The target was an ABM domain-containing protein.

Target sequence: MSVMVILRFRGGADFGGRLQPAVDVLAAKPGFEGADVVQNLDEPDLWALVMRWKDVGSYRRALGGYESKVVVVPLLSEAVDEASAYDFPERVGENIPRAGG

Starting minibinder sequence: QITVYIPNRPPYLKVEKKGDKLISKGLYYDDDDDDDDDKDFFAELELISKDKIKVDVYHRTPDGPKFLYSFEITKRDKEALDKIKALKNQ

All structures and binding effects here were predicted by a model, and experiments might show otherwise.

## Variant 1: p.Pro10Phe

The mutation p.Pro10Phe, in the binder's second strand, was predicted to boost binding, and this variant became the parent for further changes. Proline had rested against target Leu63, whereas phenylalanine hydrogen-bonded through its backbone to target Arg60. The binder shifted, bringing its Tyr5 against target Ala99 and its Leu27 backbone into a hydrogen bond with target Lys69. The gain may therefore have owed as much to freeing the backbone from proline as to the new ring.

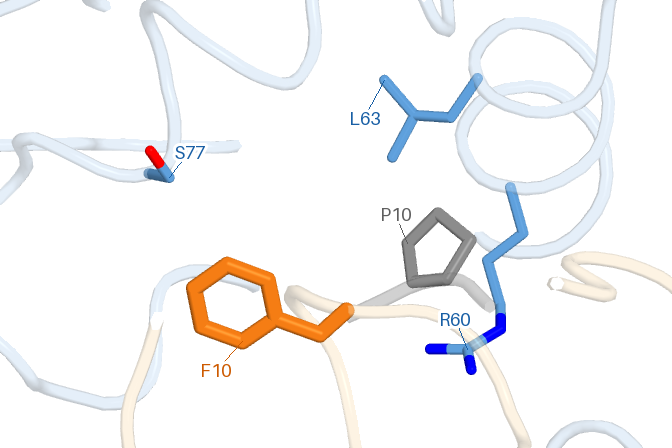
The p.Pro10Phe site, with the old side chain gray, the new one orange, and target Arg60, Leu63 and Ser77 blue. Throughout, dashed lines are the polar contacts of just the one model drawn; some don't hold up in repeat predictions, and the text doesn't count them.

## Variant 2: p.Asp30Asn

The loop mutation p.Asp30Asn left predicted binding about the same, so the parent stayed. Acid and amide both lay against target Arg61, suggesting that the negative charge added little in this pose.

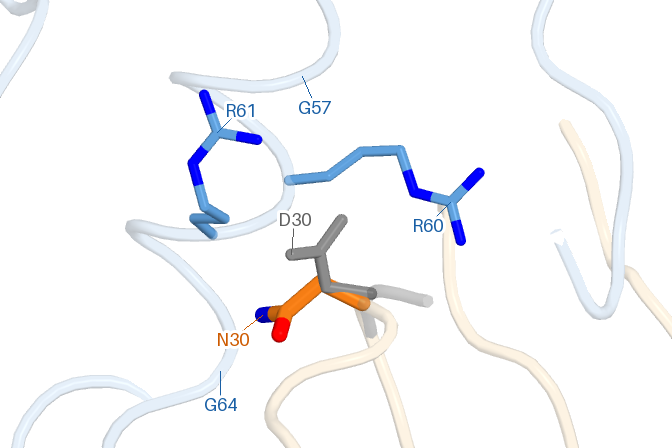
Binder p.Asp30Asn beside target Gly57, Arg60, Arg61 and Gly64.

## Variant 3: p.Phe41Met

In the fourth strand, p.Phe41Met was predicted to diminish binding and was dropped. The ring had spanned target Tyr66, Lys69 and Val70, but methionine reached only Lys69. The binder also moved, and its Tyr5 left target Ala99. A slim, flexible chain probably covered this helical patch less well than a broad ring.

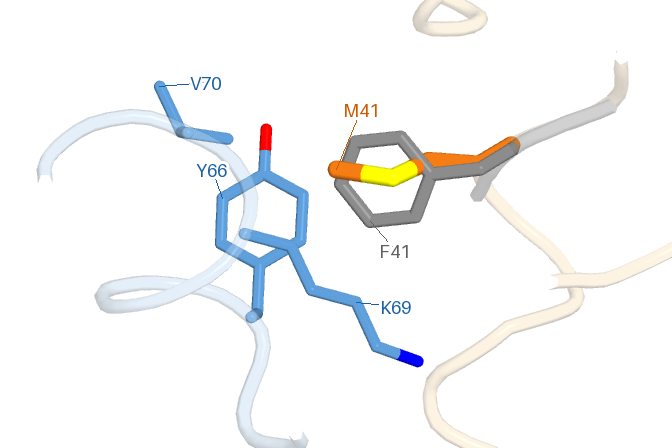
Binder p.Phe41Met with target Tyr66, Lys69 and Val70.

## Variant 4: p.Tyr12Ile, p.Tyr29Phe, p.Asp38Ala

Together, p.Tyr12Ile in the second strand, p.Tyr29Phe in a loop and p.Asp38Ala in the first helix were predicted to boost binding, and all were carried forward. Binder Phe29 kept the tyrosine's contacts with target Leu63, Gly64 and Lys69 and added Arg60 and Val73. Position 12 had no steady partner before or after. Binder Ala38 gave up a salt bridge to target Lys69, but binder Asp33 formed one instead, and binder Asp37 settled against target Tyr66. Shedding the hydroxyl may have suited ring 29 to its largely nonpolar surroundings, though no mutation was tested alone.

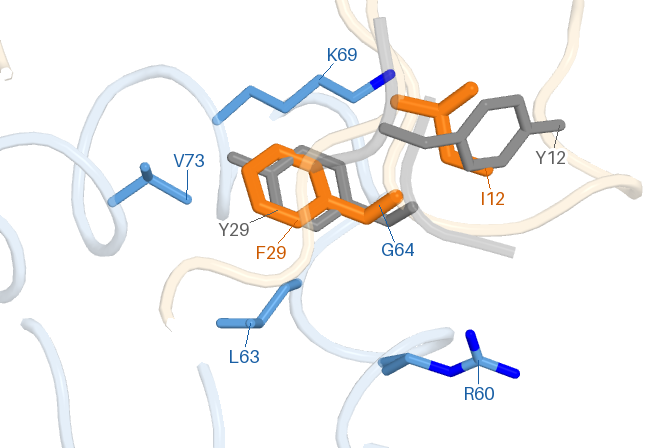
Binder p.Tyr29Phe and p.Tyr12Ile, with target Arg60, Leu63, Gly64, Lys69 and Val73.

## Variant 5: p.Phe41Met

On the new parent, p.Phe41Met was again predicted to diminish binding and was set aside. Methionine once more kept target Lys69 but lost Tyr66 and Val70. Binder Asp33 also lost its salt bridge, and binder Asp40 its hydrogen bond to target Tyr66, although binder Asp37 gained one to that tyrosine's backbone. The same result in two backgrounds strengthened the case for a ring here.

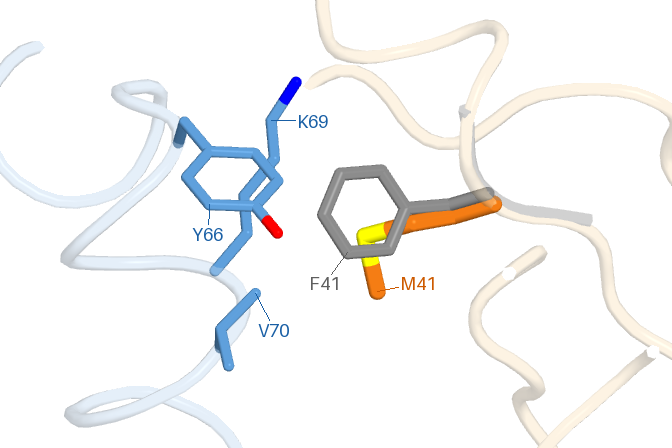
Target Tyr66, Lys69 and Val70 around binder p.Phe41Met.

## Variant 6: p.Phe10Tyr, p.Leu27Asp, p.His59Met

Combining p.Phe10Tyr, the loop mutation p.Leu27Asp and p.His59Met in the fifth strand was predicted to diminish binding sharply, and the parent was retained. In that parent, Phe10 only grazed target Arg60, while Leu27 and His59 each touched and hydrogen-bonded to a target residue, Lys69 and Tyr66 respectively. The variant could not be placed reliably on the target, leaving no new contacts to interpret and no single mutation to blame.

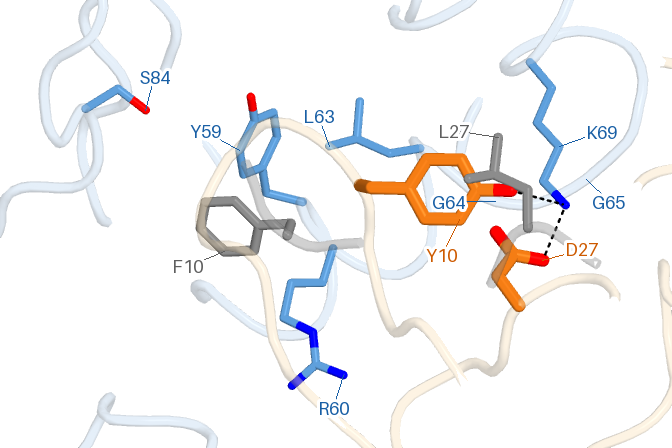
Binder p.Phe10Tyr and p.Leu27Asp, with target residues including Tyr59, Arg60, Leu63 and Lys69.

## Variant 7: p.Asp82Asn

With p.Asp82Asn, in the binder's second helix, predicted binding was essentially unchanged, and the mutation was not kept. Neither side chain engaged the target steadily, so the charge probably mattered little.

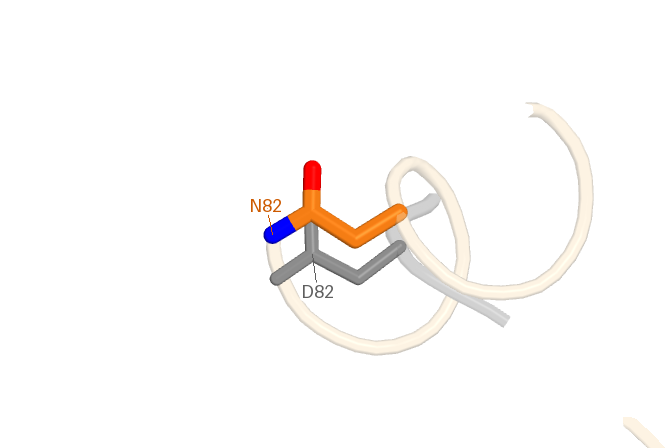
Binder p.Asp82Asn, with no target residue near enough to draw.

## Variant 8: p.Arg9Ser

The loop mutation p.Arg9Ser had no clear effect on predicted binding, and the parent stood. Arginine's salt bridge to target Asp81 gave way to serine touching and hydrogen-bonding with target Tyr59. Binder Asn8 also bonded to the backbone of target Ala85, and binder Tyr5 met target Gly100 and Gly101. These gains may have offset the lost ion pair.

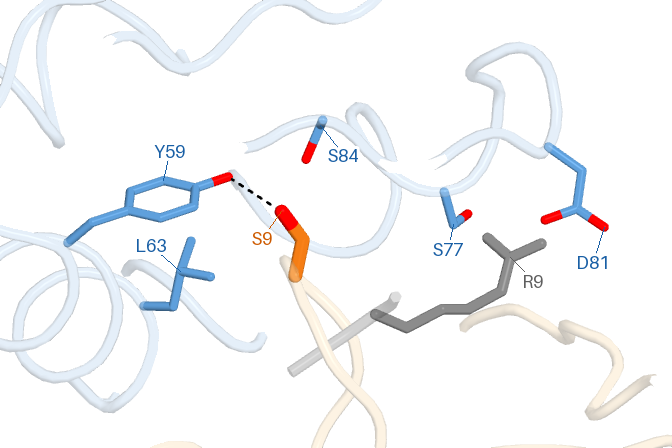
Binder p.Arg9Ser among target Tyr59, Leu63, Ser77, Asp81 and Ser84.

## Variant 9: p.Asp30Asn

Tried on the current parent, p.Asp30Asn was predicted to boost binding and was adopted. Aspartate had touched only target Arg61, while asparagine also leaned on target Arg60 and hydrogen-bonded to its backbone. Elsewhere, binder Asn8 gained hydrogen bonds to target Asp81 and the backbone of target Ala83. An amide can donate to a backbone carbonyl, which a carboxylate cannot. Since the same mutation was neutral in variant 2, the changes inherited from variant 4 may have positioned the loop to use it.

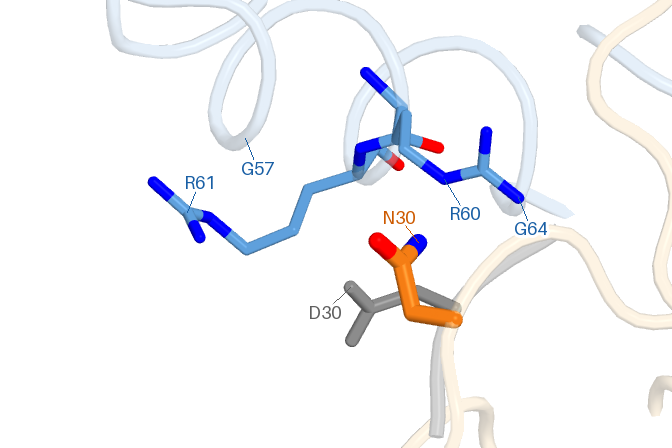
Target Gly57, Arg60, Arg61 and Gly64 near binder p.Asp30Asn.

## Variant 10: p.Arg76Val

In another loop, p.Arg76Val was predicted to diminish binding and was discarded. Arginine had hydrogen-bonded to the backbone of target Asp81 and lain against target Glu82, whereas valine held no lasting contact. Binder Asn8 lost its bond to target Ala83, though binder Arg9 found the backbone of target Val80. This acidic loop seemed to prefer a long, positive hydrogen-bond donor to a short hydrophobe.

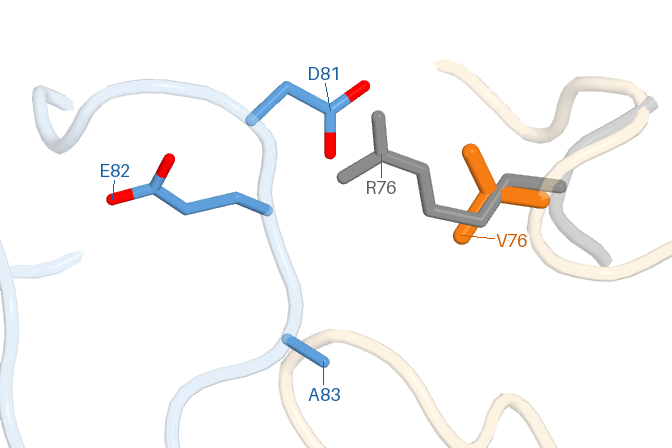
Binder p.Arg76Val beside target Asp81, Glu82 and Ala83.

## Variant 11: p.Ser70Glu

Predicted binding held level with p.Ser70Glu, in the sixth strand, so the parent remained. Both side chains merely brushed target Ser77. A new hydrogen bond from binder Asn30 to the backbone of target Arg61 brought no evident benefit.

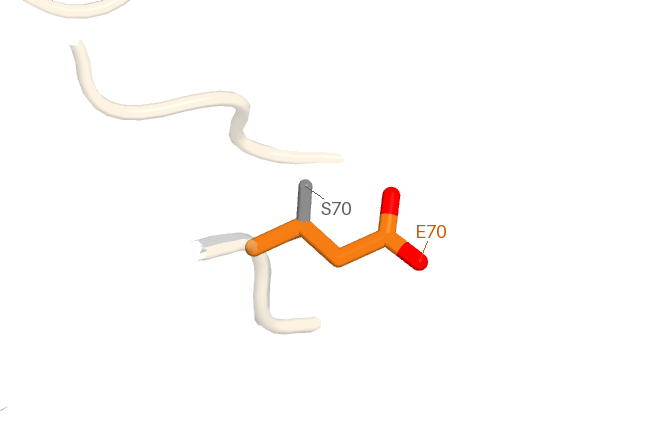
Binder p.Ser70Glu, with no target residue within drawing distance.

## Variant 12: p.Pro11Met, p.Lys25Pro, p.Lys39Tyr

The set of p.Pro11Met in the second strand, p.Lys25Pro in a loop and p.Lys39Tyr in the first helix was predicted to boost binding, giving a new parent. Position 11 traded a glancing contact with target Arg60 for one with target Val73, and the other two had no steady partners. Binder Arg9 and Asp33 lost their salt bridges, and binder Asp77 came near the like-charged target Asp81. The contacts did not explain this gain.

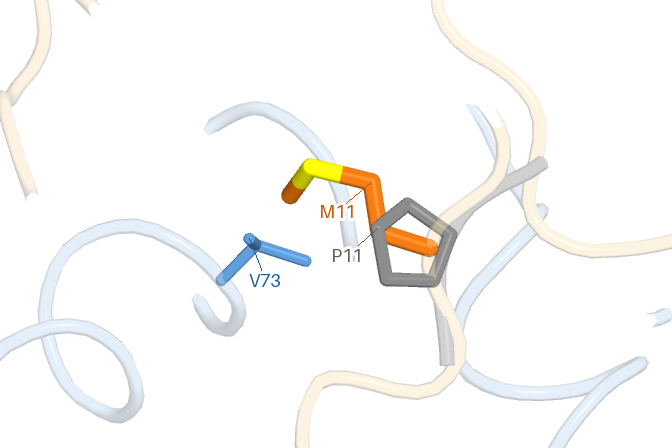
Binder p.Pro11Met with target Val73.

## Variant 13: p.Phe10Leu, p.Phe29Arg, p.Asp33Glu

A variant carrying p.Phe10Leu with the loop mutations p.Phe29Arg and p.Asp33Glu was predicted to diminish binding greatly and went no further. Binder Phe10 by now nestled against target Val56, Tyr59, Arg60 and Leu63, of which leucine kept Tyr59 and Leu63. Binder Arg29 retained only target Gly64 from the ring's broad footprint, and position 33 had no stable contact either way. Reduced nonpolar packing was a likely cause, but the two ring replacements could not be separated.

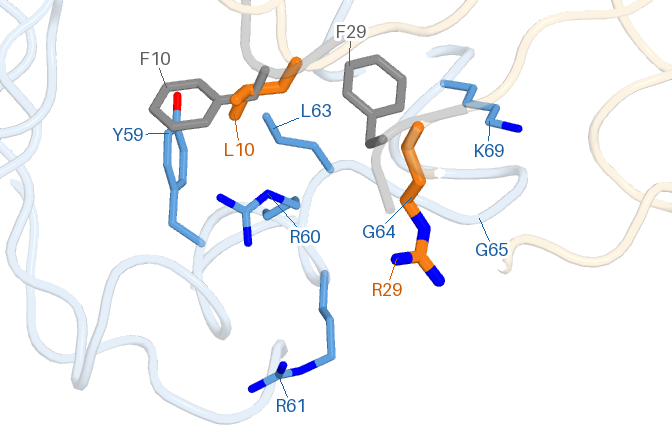
Binder p.Phe29Arg and p.Phe10Leu, with target residues including Tyr59, Arg60, Leu63, Gly64 and Lys69.

## Variant 14: p.Tyr5His

In the first strand, p.Tyr5His was predicted to leave binding much as it was, and it was not retained. Binder Tyr5 no longer had a steady hold on the target, and histidine found none.

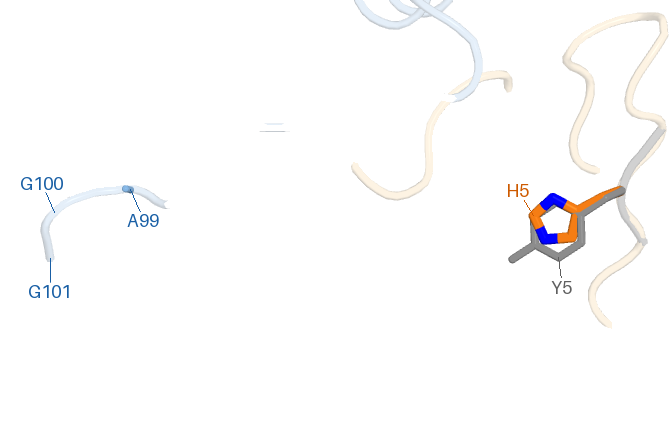
Binder p.Tyr5His with target Ala99, Gly100 and Gly101.

## Variant 15: p.Pro7Asp, p.Phe10Glu, p.Leu68Tyr

Introduced together, p.Pro7Asp in a loop, p.Phe10Glu in the second strand and p.Leu68Tyr in the sixth were predicted to diminish binding severely, so the parent was kept. Binder Glu10 lost all the ring's packing, position 7 remained unengaged, and binder Tyr68 met target Val70. The pose changed, and binder Asn8 and Phe29 lost hydrogen bonds. A carboxylate would be poorly suited to target Val56 and Leu63, although the other mutations may have contributed.

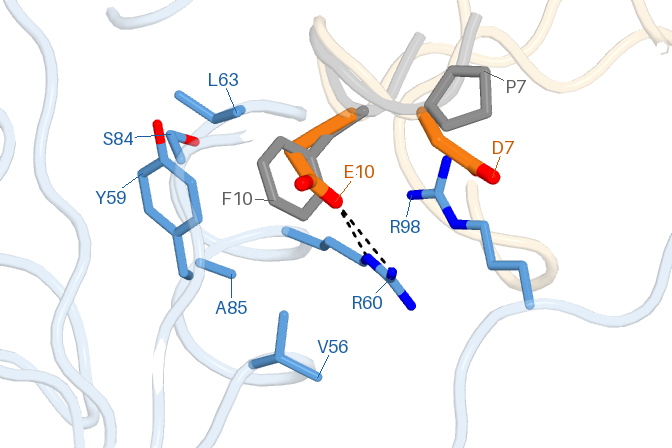
Binder p.Phe10Glu and p.Pro7Asp, with target residues including Val56, Tyr59, Arg60 and Leu63.

## Variant 16: p.Asn30Ala

On its own, p.Asn30Ala was predicted to diminish binding steeply and was rejected. Alanine only skimmed target Arg60, losing the hydrogen bond to its backbone and the contact with target Arg61. Binder Leu27 and Phe29 lost their backbone hydrogen bonds too, and a new salt bridge from binder Asp31 to target Arg60 did not compensate. In this parent, the amide appeared to hold the surrounding loop in register.

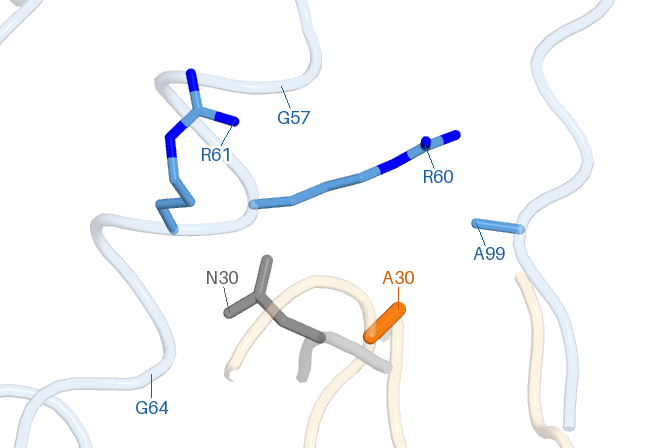
Binder p.Asn30Ala with target Gly57, Arg60, Arg61, Gly64 and Ala99.

## What the target favored

The best design overall was variant 12, with far better predicted binding than the start and a confidently modelled interface. It carried p.Pro10Phe, p.Pro11Met, p.Tyr12Ile, p.Lys25Pro, p.Tyr29Phe, p.Asp30Asn, p.Asp38Ala and p.Lys39Tyr.

Its sequence: QITVYIPNRFMILKVEKKGDKLISPGLYFNDDDDDDDAYDFFAELELISKDKIKVDVYHRTPDGPKFLYSFEITKRDKEALDKIKALKNQ

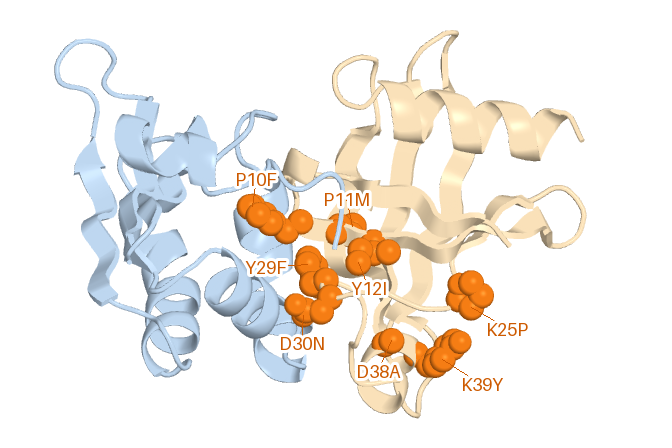
The whole final complex, with the target pale blue, the binder pale orange and side chains that differ from the start as orange spheres.

The predictions favored aromatic cover over the target's helical surface: binder Phe10 on target Val56, Tyr59, Arg60 and Leu63; binder Phe29 on target Leu63, Gly64, Lys69 and Val73; and binder Phe41 on target Tyr66, Lys69 and Val70. Binder His59 bonded to target Tyr66, and binder Tyr69 covered target Val73, Pro74 and Ser77, though neither was tested alone.

They also favored donors that reached the target's backbone, with binder Asn30 at target Arg60 and binder Arg76 at target Asp81. Individual salt bridges seemed more dispensable. The models disfavored methionine at binder position 41, alanine at 30 and valine at 76. Charged replacements for the rings at 10 and 29 also looked best avoided, although that evidence came only from combined mutations.